User: How does this starting design, a 79-residue minibinder, sit on its target, a JAB domain-containing protein from Alphaproteobacteria?

Starting design: SVVEELLEEGSKVNFTPFQRNFFMLLIKLYKMVEKKLKDAKEKGESEEIIELYETSLKILKKFAEGMIAAVAEYERLNQ

Target: MQIALSSTVRKKICSELALSGRRETGGLLLAEQLDDQGRFRVVDVTVDPSGGESAYFERRPELHAQALEAFFEKNGNEFGRFNYLGEWHSHPSFPVDPSITDIRTMQAMVEDVGNIDFSVLMIVRLRMFVMLQVGTYLFMRGQHPQRVEMIDDPMPRSKRRFI

In silico complex, binder last:
């Protein structure tokens, strides 16, 4: 799996981290599937500043429902192309490695067959007020967390897609 | 229940792994909001809070149904 993070989303995350300061914040990763080879582009994120030790989709499900509606209406309701990829949260004062609690929370999301099959955790830290550090991990049922390769945002396939 | 109907309808189409993840997320969110709505009614929460949860359930149901319809249409076109 490879994930691109657009400059727009980087700026949005940096702004949210600057506002939250030392308080942990996070939300959902909303992505475009770029191909069938496991390449994704994060095109938006939700923001839930409430913090805690549960998965972000579980904390304020009503707010995530509203954010999903806005996202899909903006993207033409293309559910096969745009979808949920996982979660993000900040480690304001810690490395971008998952904590034991982070690992347990994400493993619980994929543990049972009736749950989702995989999910991504993107951990972020704002350094020196402007530098975004990113650590990204794939969780699959019955497997140790796998580090995900972050790639540069690929060139637009066509300018018409942005018009 | 709405959840049981959605799961039955969802079983009639072939989701990709990416689509299945999202469909199962919508189901989980629906169940969680149903519980919040039930608890809010029992506690006598404001009409505003009750309407927030009811609206969220409609949104989540709409998206789960929309996913099923989108995959069904894709499968029809690729017969």
């Amino acid at each position: 799996m490879q994930i691109a993070l657009s400059s727009t989303v980087r700026k949005k995350i940096c702004s949210e981290l600057a506002l939250s300061g030392r308080r942990e914040t996070g939300g959902l990763l909303l992505a475009e599937q770029l191909d069938d080879q496991g390449r994704f582009r994060v095109v938006d994120v939700t923001v839930d500043p409430s913090g805690g030790e549960s998965a972000y989709f579980e904390r304020r499900p009503e707010l995530h429902a509203q954010a999903l509606e806005a996202f899909f209406e903006k993207n033409g309701n293309e559910f096969g192309r745009f979808n949920y990829l996982g979660e993000w949260h900040s480690h304001p004062s810690f490395p971008v490695d998952p904590s034991i609690t982070d690992i347990r929370t994400m493993q619980a999301m994929v543990e049972d067959v009736g749950n989702i099959d995989f999910s991504v955790l993107m951990i972020v830290r704002l350094r020196m007020f402007v530098m975004l550090q990113v650590g990204t991990y794939l969780f699959m049922r019955g497997q140790h967390p796998q580090r995900v390769e972050m790639i540069d945002d690929p060139m637009p396939r066509s300018k018409r897609r942005f018009i | 229940s709405v959840v049981e109907e959605l799961l039955e309808e969802g079983s009639k189409v072939n989701f990709t792994p990416f689509q299945r993840n999202f469909f199962m997320l919508l189901i989980k969110l629906y169940k969680m909001v149903e519980k919040k709505l039930k608890d809010a009614k029992e506690k006598g929460e404001s009409e505003e809070i009750i309407e927030l949860y009811e609206t969220s359930l409609k949104i989540l149901k709409k998206f789960a149904e929309g996913m099923i319809a989108a995959v069904a249409e894709y499968e029809r076109l690729n017969q």

Advisor: It uses its second and third helices. Along helix 2, binder Phe18 nestles against target Phe40 and its neighbours, binder Asn21 hydrogen-bonds to the backbone of target Asp117 and Phe118, and later turns cover target Phe57 and Pro61. Helix 3 follows the target surface from Glu62 to Phe79. All structures and outcomes here are computed rather than measured, so experiments might show something different.

User: Could you estimate whether Gln19Ser/Leu25Asp strengthens, weakens or preserves binding?

Advisor: Preserves it, by this estimate. Binder position 19 lets go of target Gly80. The new aspartate loses leucine's contact with target Phe57 but hydrogen-bonds to target Tyr84, which may compensate. The starting design stays.

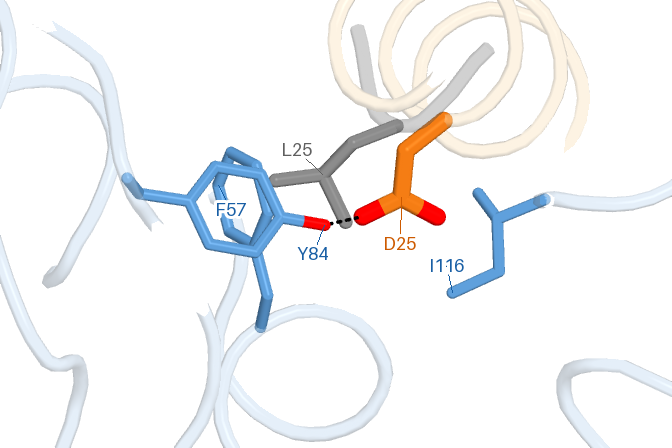
Leu25Asp, with the old side chain gray, the new one orange, and target Phe57, Tyr84 and Ile116 blue. Here and below, any dashes link polar atoms that lie close in one sampled model; some don't hold up in repeat predictions, and the text doesn't count them.

User: Tell me whether Leu60Val leaves binding better or worse than in the starting design.

Advisor: Neither; predicted binding looks about equal. The shorter valine only grazes target Ala65, but binder Leu29 now reaches that residue, perhaps covering for it. The substitution is not kept.

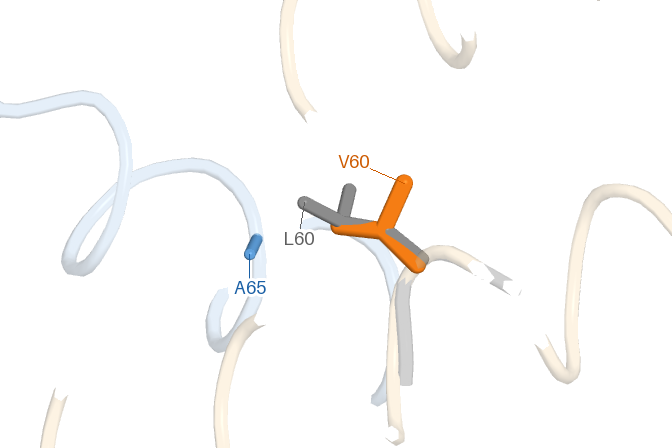
Leu60Val beside target Ala65.

User: Any binding benefit from Lys36Asn/Lys62Asn?

Advisor: No predicted benefit, and no harm. Binder Lys36 forms a salt bridge with target Glu62 but also sits near the target's positive Arg60, so asparagine may remove attraction and repulsion together. Binder Lys62 has little contact to lose. Both lysines stay.

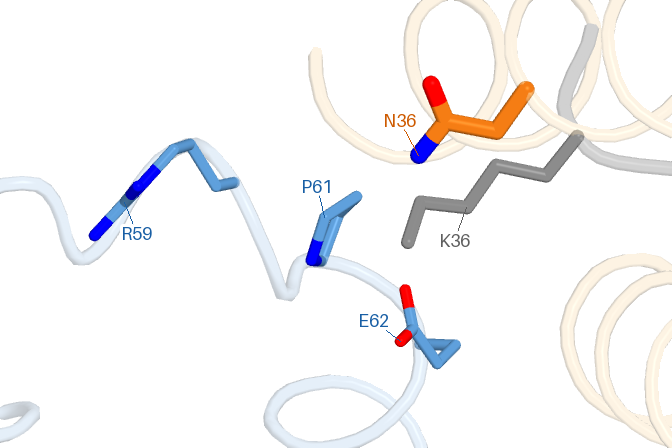
Lys36Asn with target Arg59, Pro61 and Glu62.

User: Tell me what Lys36Arg does to affinity.

Advisor: It leaves the computed affinity essentially unchanged. Arginine keeps the salt bridge to target Glu62 and adds hydrogen bonds to the backbone of target Glu58 and Arg59. These bring no evident advantage, and the mutant is set aside.

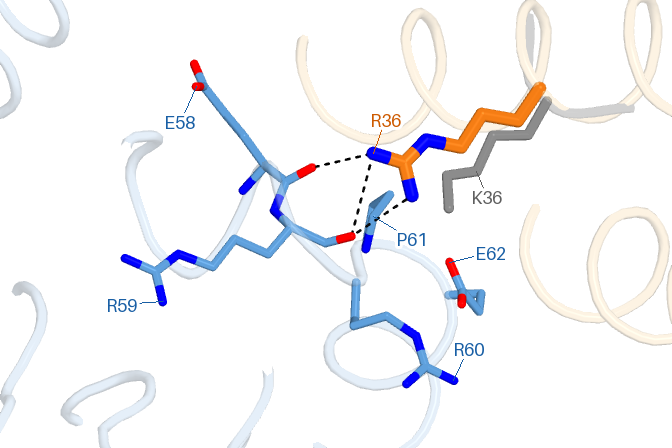
Lys36Arg along the target stretch from Glu58 to Glu62.

User: How does the Phe63Gln mutant compare with the best design so far?

Advisor: It matches it closely in predicted affinity. The binder's phenylalanine rests against target Leu68, Glu69, Phe72 and Phe79, which glutamine scarcely reaches. That suggests the ring contributes less than its contacts imply. Glutamine is not adopted.

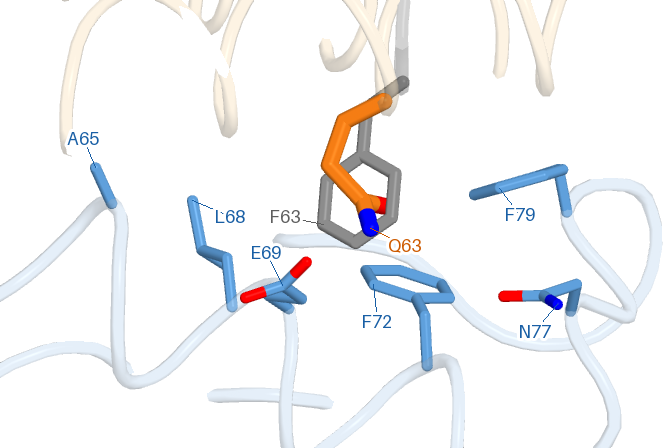
Phe63Gln facing target Leu68, Glu69, Phe72 and Phe79.

User: Verdict on Phe22His?

Advisor: Neutral, as modelled. Histidine stays against target Phe72, loses target Leu68 and Tyr84, and hydrogen-bonds to target Asn83. Exchanging nonpolar contact for a polar bond seems an even trade, and the starting design remains the best so far.

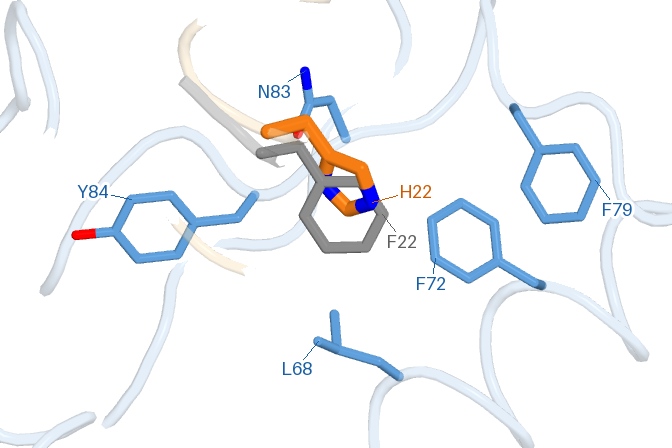
Phe22His among target Leu68, Phe72, Asn83 and Tyr84.

User: What is your best estimate of whether Lys28Ile/Val33Leu strengthens, weakens or preserves binding?

Advisor: Strengthens it, by this prediction. Binder position 28 gives up a salt bridge with target Glu58, but isoleucine keeps target Phe57 and reaches target Gly114 and Ile116. The longer leucine at 33 extends beyond target Pro61 to Glu62. Broader nonpolar packing plausibly explains the gain, though neither substitution can be credited alone. Both are carried forward.

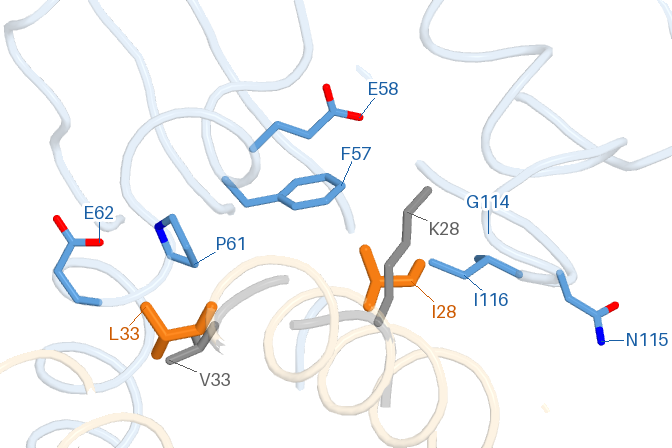
Lys28Ile/Val33Leu with target Phe57, Glu58, Pro61, Glu62, Gly114 and Ile116.

User: Does Phe63Leu leave binding better or worse than in that double mutant?

Advisor: Far better, according to the prediction. Leucine meets the same target residues as phenylalanine: Leu68, Glu69, Phe72 and Phe79. Elsewhere, binder Met24 replaces binder Ile28 against target Ile116. The contacts alone don't explain so large a gain. Leucine may fit this mostly hydrophobic patch more comfortably than a rigid ring, while offering the nonpolar surface that glutamine lacks. It joins the best design so far.

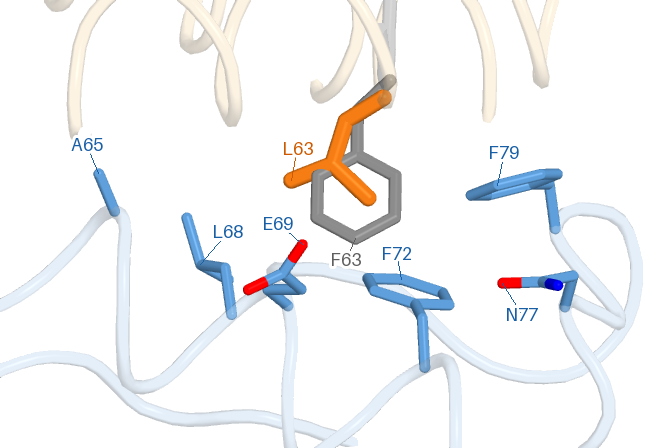
Phe63Leu beside target Leu68, Glu69, Phe72 and Phe79.

User: Any binding benefit from Ala70Gln?

Advisor: Neither benefit nor harm is expected. Alanine just brushes target Phe79, whereas glutamine lies against it and hydrogen-bonds to the backbone of target Asn77 and Phe79. Such bonds may merely replace those made with water. Alanine stays.

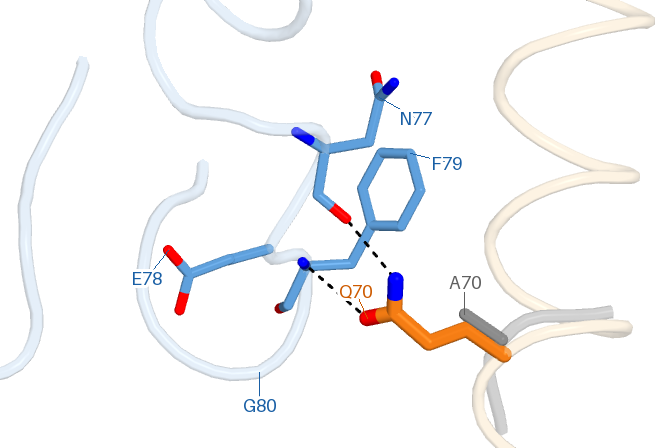
Ala70Gln near target Asn77, Glu78, Phe79 and Gly80.

User: What does Asn21His do to affinity for the target?

Advisor: It lowers the predicted affinity. Binder Asn21 hydrogen-bonds to the backbone of target Asp117 and Phe118. Histidine keeps the Phe118 bond but exchanges the other for bonds to the backbone of target Tyr84 and Leu85. Binder Leu63 also slips off target Phe79. The small amide probably suits this stretch of backbone better than a stiff ring, so asparagine is retained.

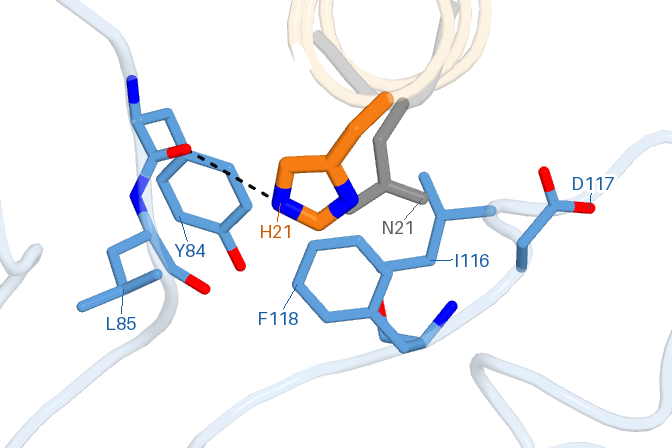
Asn21His with target Tyr84, Leu85, Asp117 and Phe118.

User: I would like to know how Met67Gln compares with the best design so far.

Advisor: The two are closely matched in computed affinity. Glutamine, similar in length to methionine, still leans on target Phe79 and adds a hydrogen bond to its backbone. The position appears to accept either chemistry, and methionine remains.

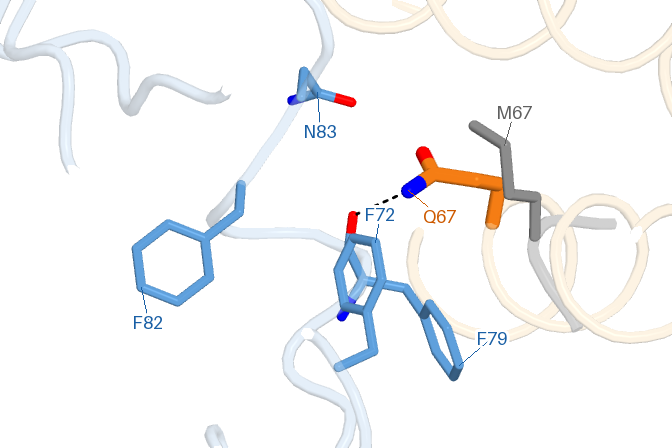
Met67Gln beside target Phe72, Phe79, Phe82 and Asn83.

User: Verdict on Phe22Gly?

Advisor: Beneficial, as modelled. Glycine gives up the ring's contacts with target Leu68, Phe72 and Phe79 and only skims target Asn83 and Tyr84. Some contacts elsewhere go too, but binder Phe18 gains target Phe82, while binder Arg20 settles against target Asp117 and hydrogen-bonds to the backbone of target Asn115.

Glycine usually costs helix stability, so the gain is unusual. Perhaps a ring here, whether phenylalanine or histidine, keeps the helix from seating well. The substitution is carried forward.

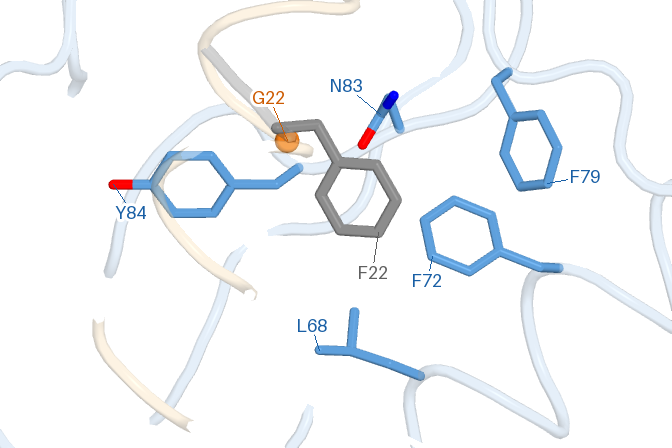
Phe22Gly among target Leu68, Phe72, Phe79, Asn83 and Tyr84.

User: Would you expect Met67Gly to strengthen, weaken or preserve binding?

Advisor: Preserve it, by this estimate. Methionine's packing against target Phe72 and Phe79 mostly disappears, while binder Lys62 gains a salt bridge to target Glu69 that may offset the loss. This glycine is not kept.

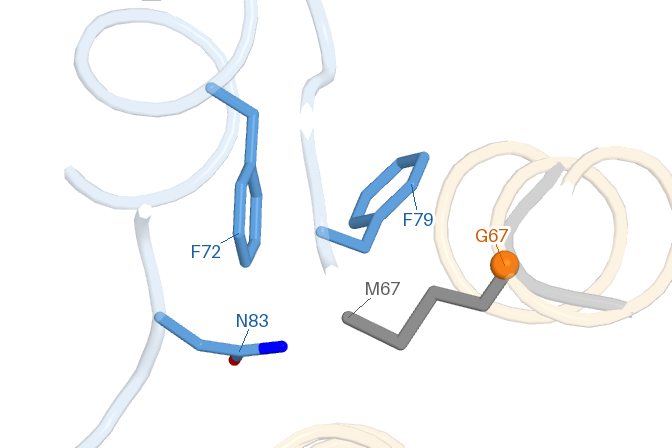
Met67Gly facing target Phe72, Phe79 and Asn83.

User: Is binding better or worse with Ile28Met/Glu45Ala than in the best design so far?

Advisor: Neither; modelled binding is about equal. Like isoleucine, methionine meets target Met109, Gly114 and Ile116, and it also reaches target Phe57. Binder position 45 lies in a loop and makes no lasting contact with the target either way. Neither substitution is adopted.

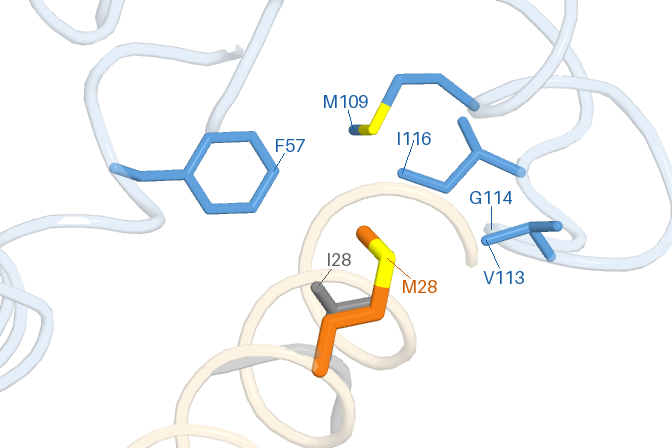
Ile28Met with target Phe57, Met109, Gly114 and Ile116.

User: Any binding benefit from Phe18His/Asn21Arg?

Advisor: None is predicted, nor any harm. Histidine at 18 packs less widely but hydrogen-bonds to the backbone of target Ala31 and Asn83. Arginine at 21 trades asparagine's backbone bonds for a salt bridge with target Asp117, while binder Arg20 loses its own bridge to that residue. Gains and losses may cancel, but the individual effects can't be separated. The pair is set aside.

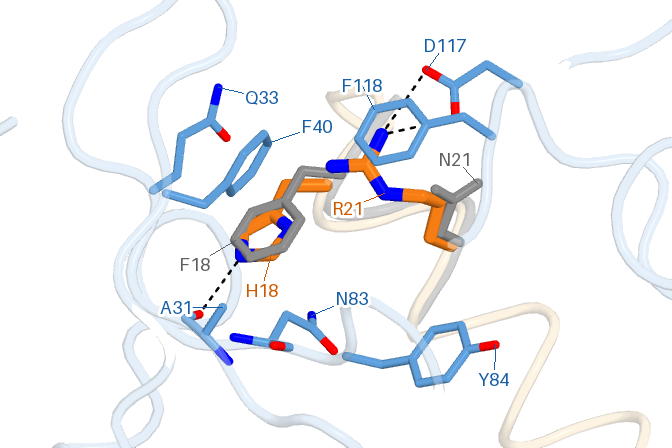
Phe18His/Asn21Arg with target Ala31, Gln33, Phe40, Asn83 and Asp117.

User: Tell me what Ile28Met/Met32Leu does to affinity.

Advisor: It leaves predicted affinity about where it is. Binder position 28 still touches target Met109, Gly114 and Ile116, and position 32 still covers target Phe57, Glu58 and Pro61. These similarly sized hydrophobic side chains seem to do the same job, and the best design so far stands.

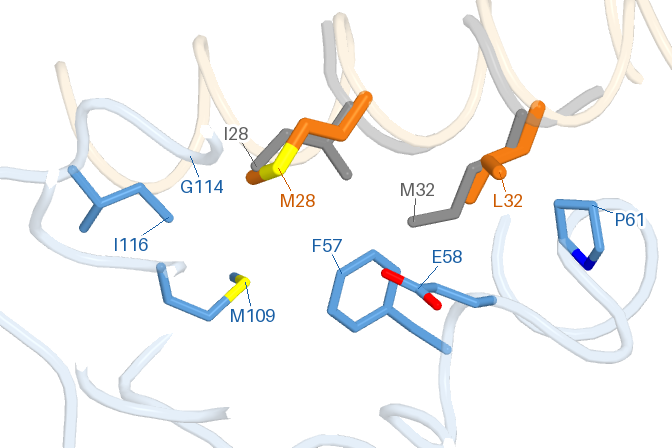
Ile28Met/Met32Leu beside target Phe57, Glu58, Pro61, Met109, Gly114 and Ile116.

User: How does the Phe18Ile mutant compare with the best design so far?

Advisor: Its expected affinity is a close match. Isoleucine keeps target Gln33, Phe40, Gly80 and Asn83 but no longer reaches target Phe82 or Leu85. An aromatic ring therefore looks dispensable here, although phenylalanine stays.

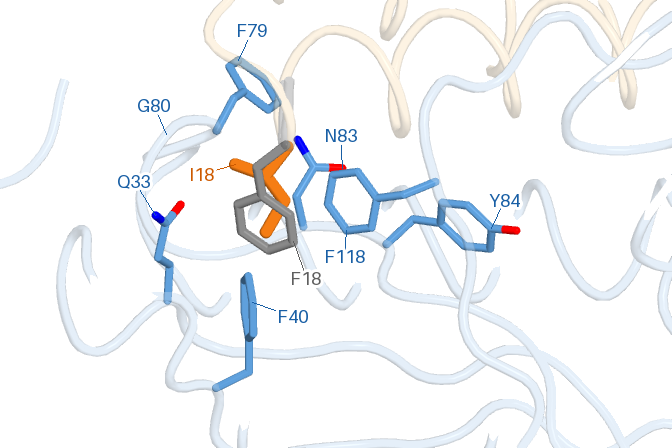
Phe18Ile among target Gln33, Phe40, Gly80 and Asn83.

User: Verdict on Met32Lys?

Advisor: Neutral in the prediction. Lysine loses target Phe57 but still lies along target Glu58 and Pro61, with no salt bridge. Its hydrocarbon stem probably stands in for methionine. It is not carried forward.

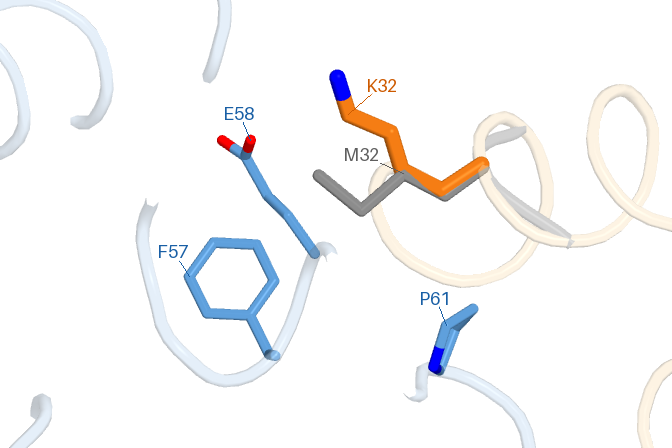
Met32Lys near target Phe57, Glu58 and Pro61.

User: Which design is best overall, and what does this target want from a binder?

Advisor: The best is Phe22Gly/Lys28Ile/Val33Leu/Phe63Leu, which is predicted to bind far better than the start, with a confidently modelled interface.

Its sequence: SVVEELLEEGSKVNFTPFQRNGFMLLIILYKMLEKKLKDAKEKGESEEIIELYETSLKILKKLAEGMIAAVAEYERLNQ

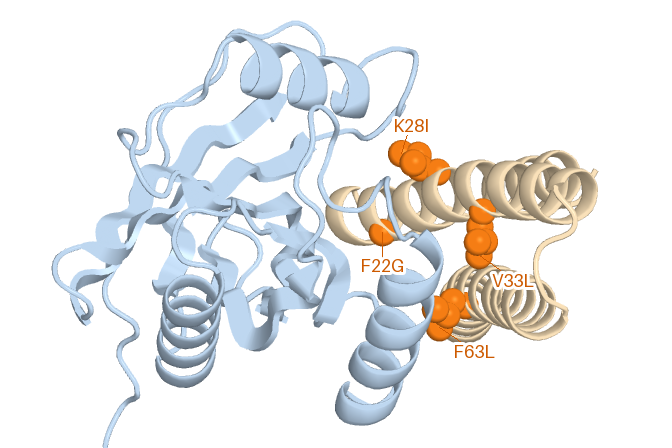
The whole final complex, with the target pale blue, the binder pale orange and the side chains that differ from the start as orange spheres.

The predictions favor a largely nonpolar face on helices 2 and 3, where fit appears to matter more than bulk. The clearest preference is for leucine at binder position 63, against target Leu68 and Phe72, over phenylalanine or glutamine. At binder position 22, glycine is favored over either ring tried. Binder Ile28 and Leu33 are favored as a pair, the first facing target Met109 and Ile116, the second target Pro61 and Glu62. Methionine also serves at 28.

The predictions support keeping binder Asn21 against the backbone of target Asp117 and Phe118. Histidine there is the substitution to avoid, and arginine is seen to be tolerated only alongside Phe18His. Binder positions 18, 32, 36 and 67 line the interface but accept varied side chains. Extra hydrogen bonds from binder positions 36, 67 or 70 bring no predicted gain, so added contacts alone are a poor reason to keep a substitution.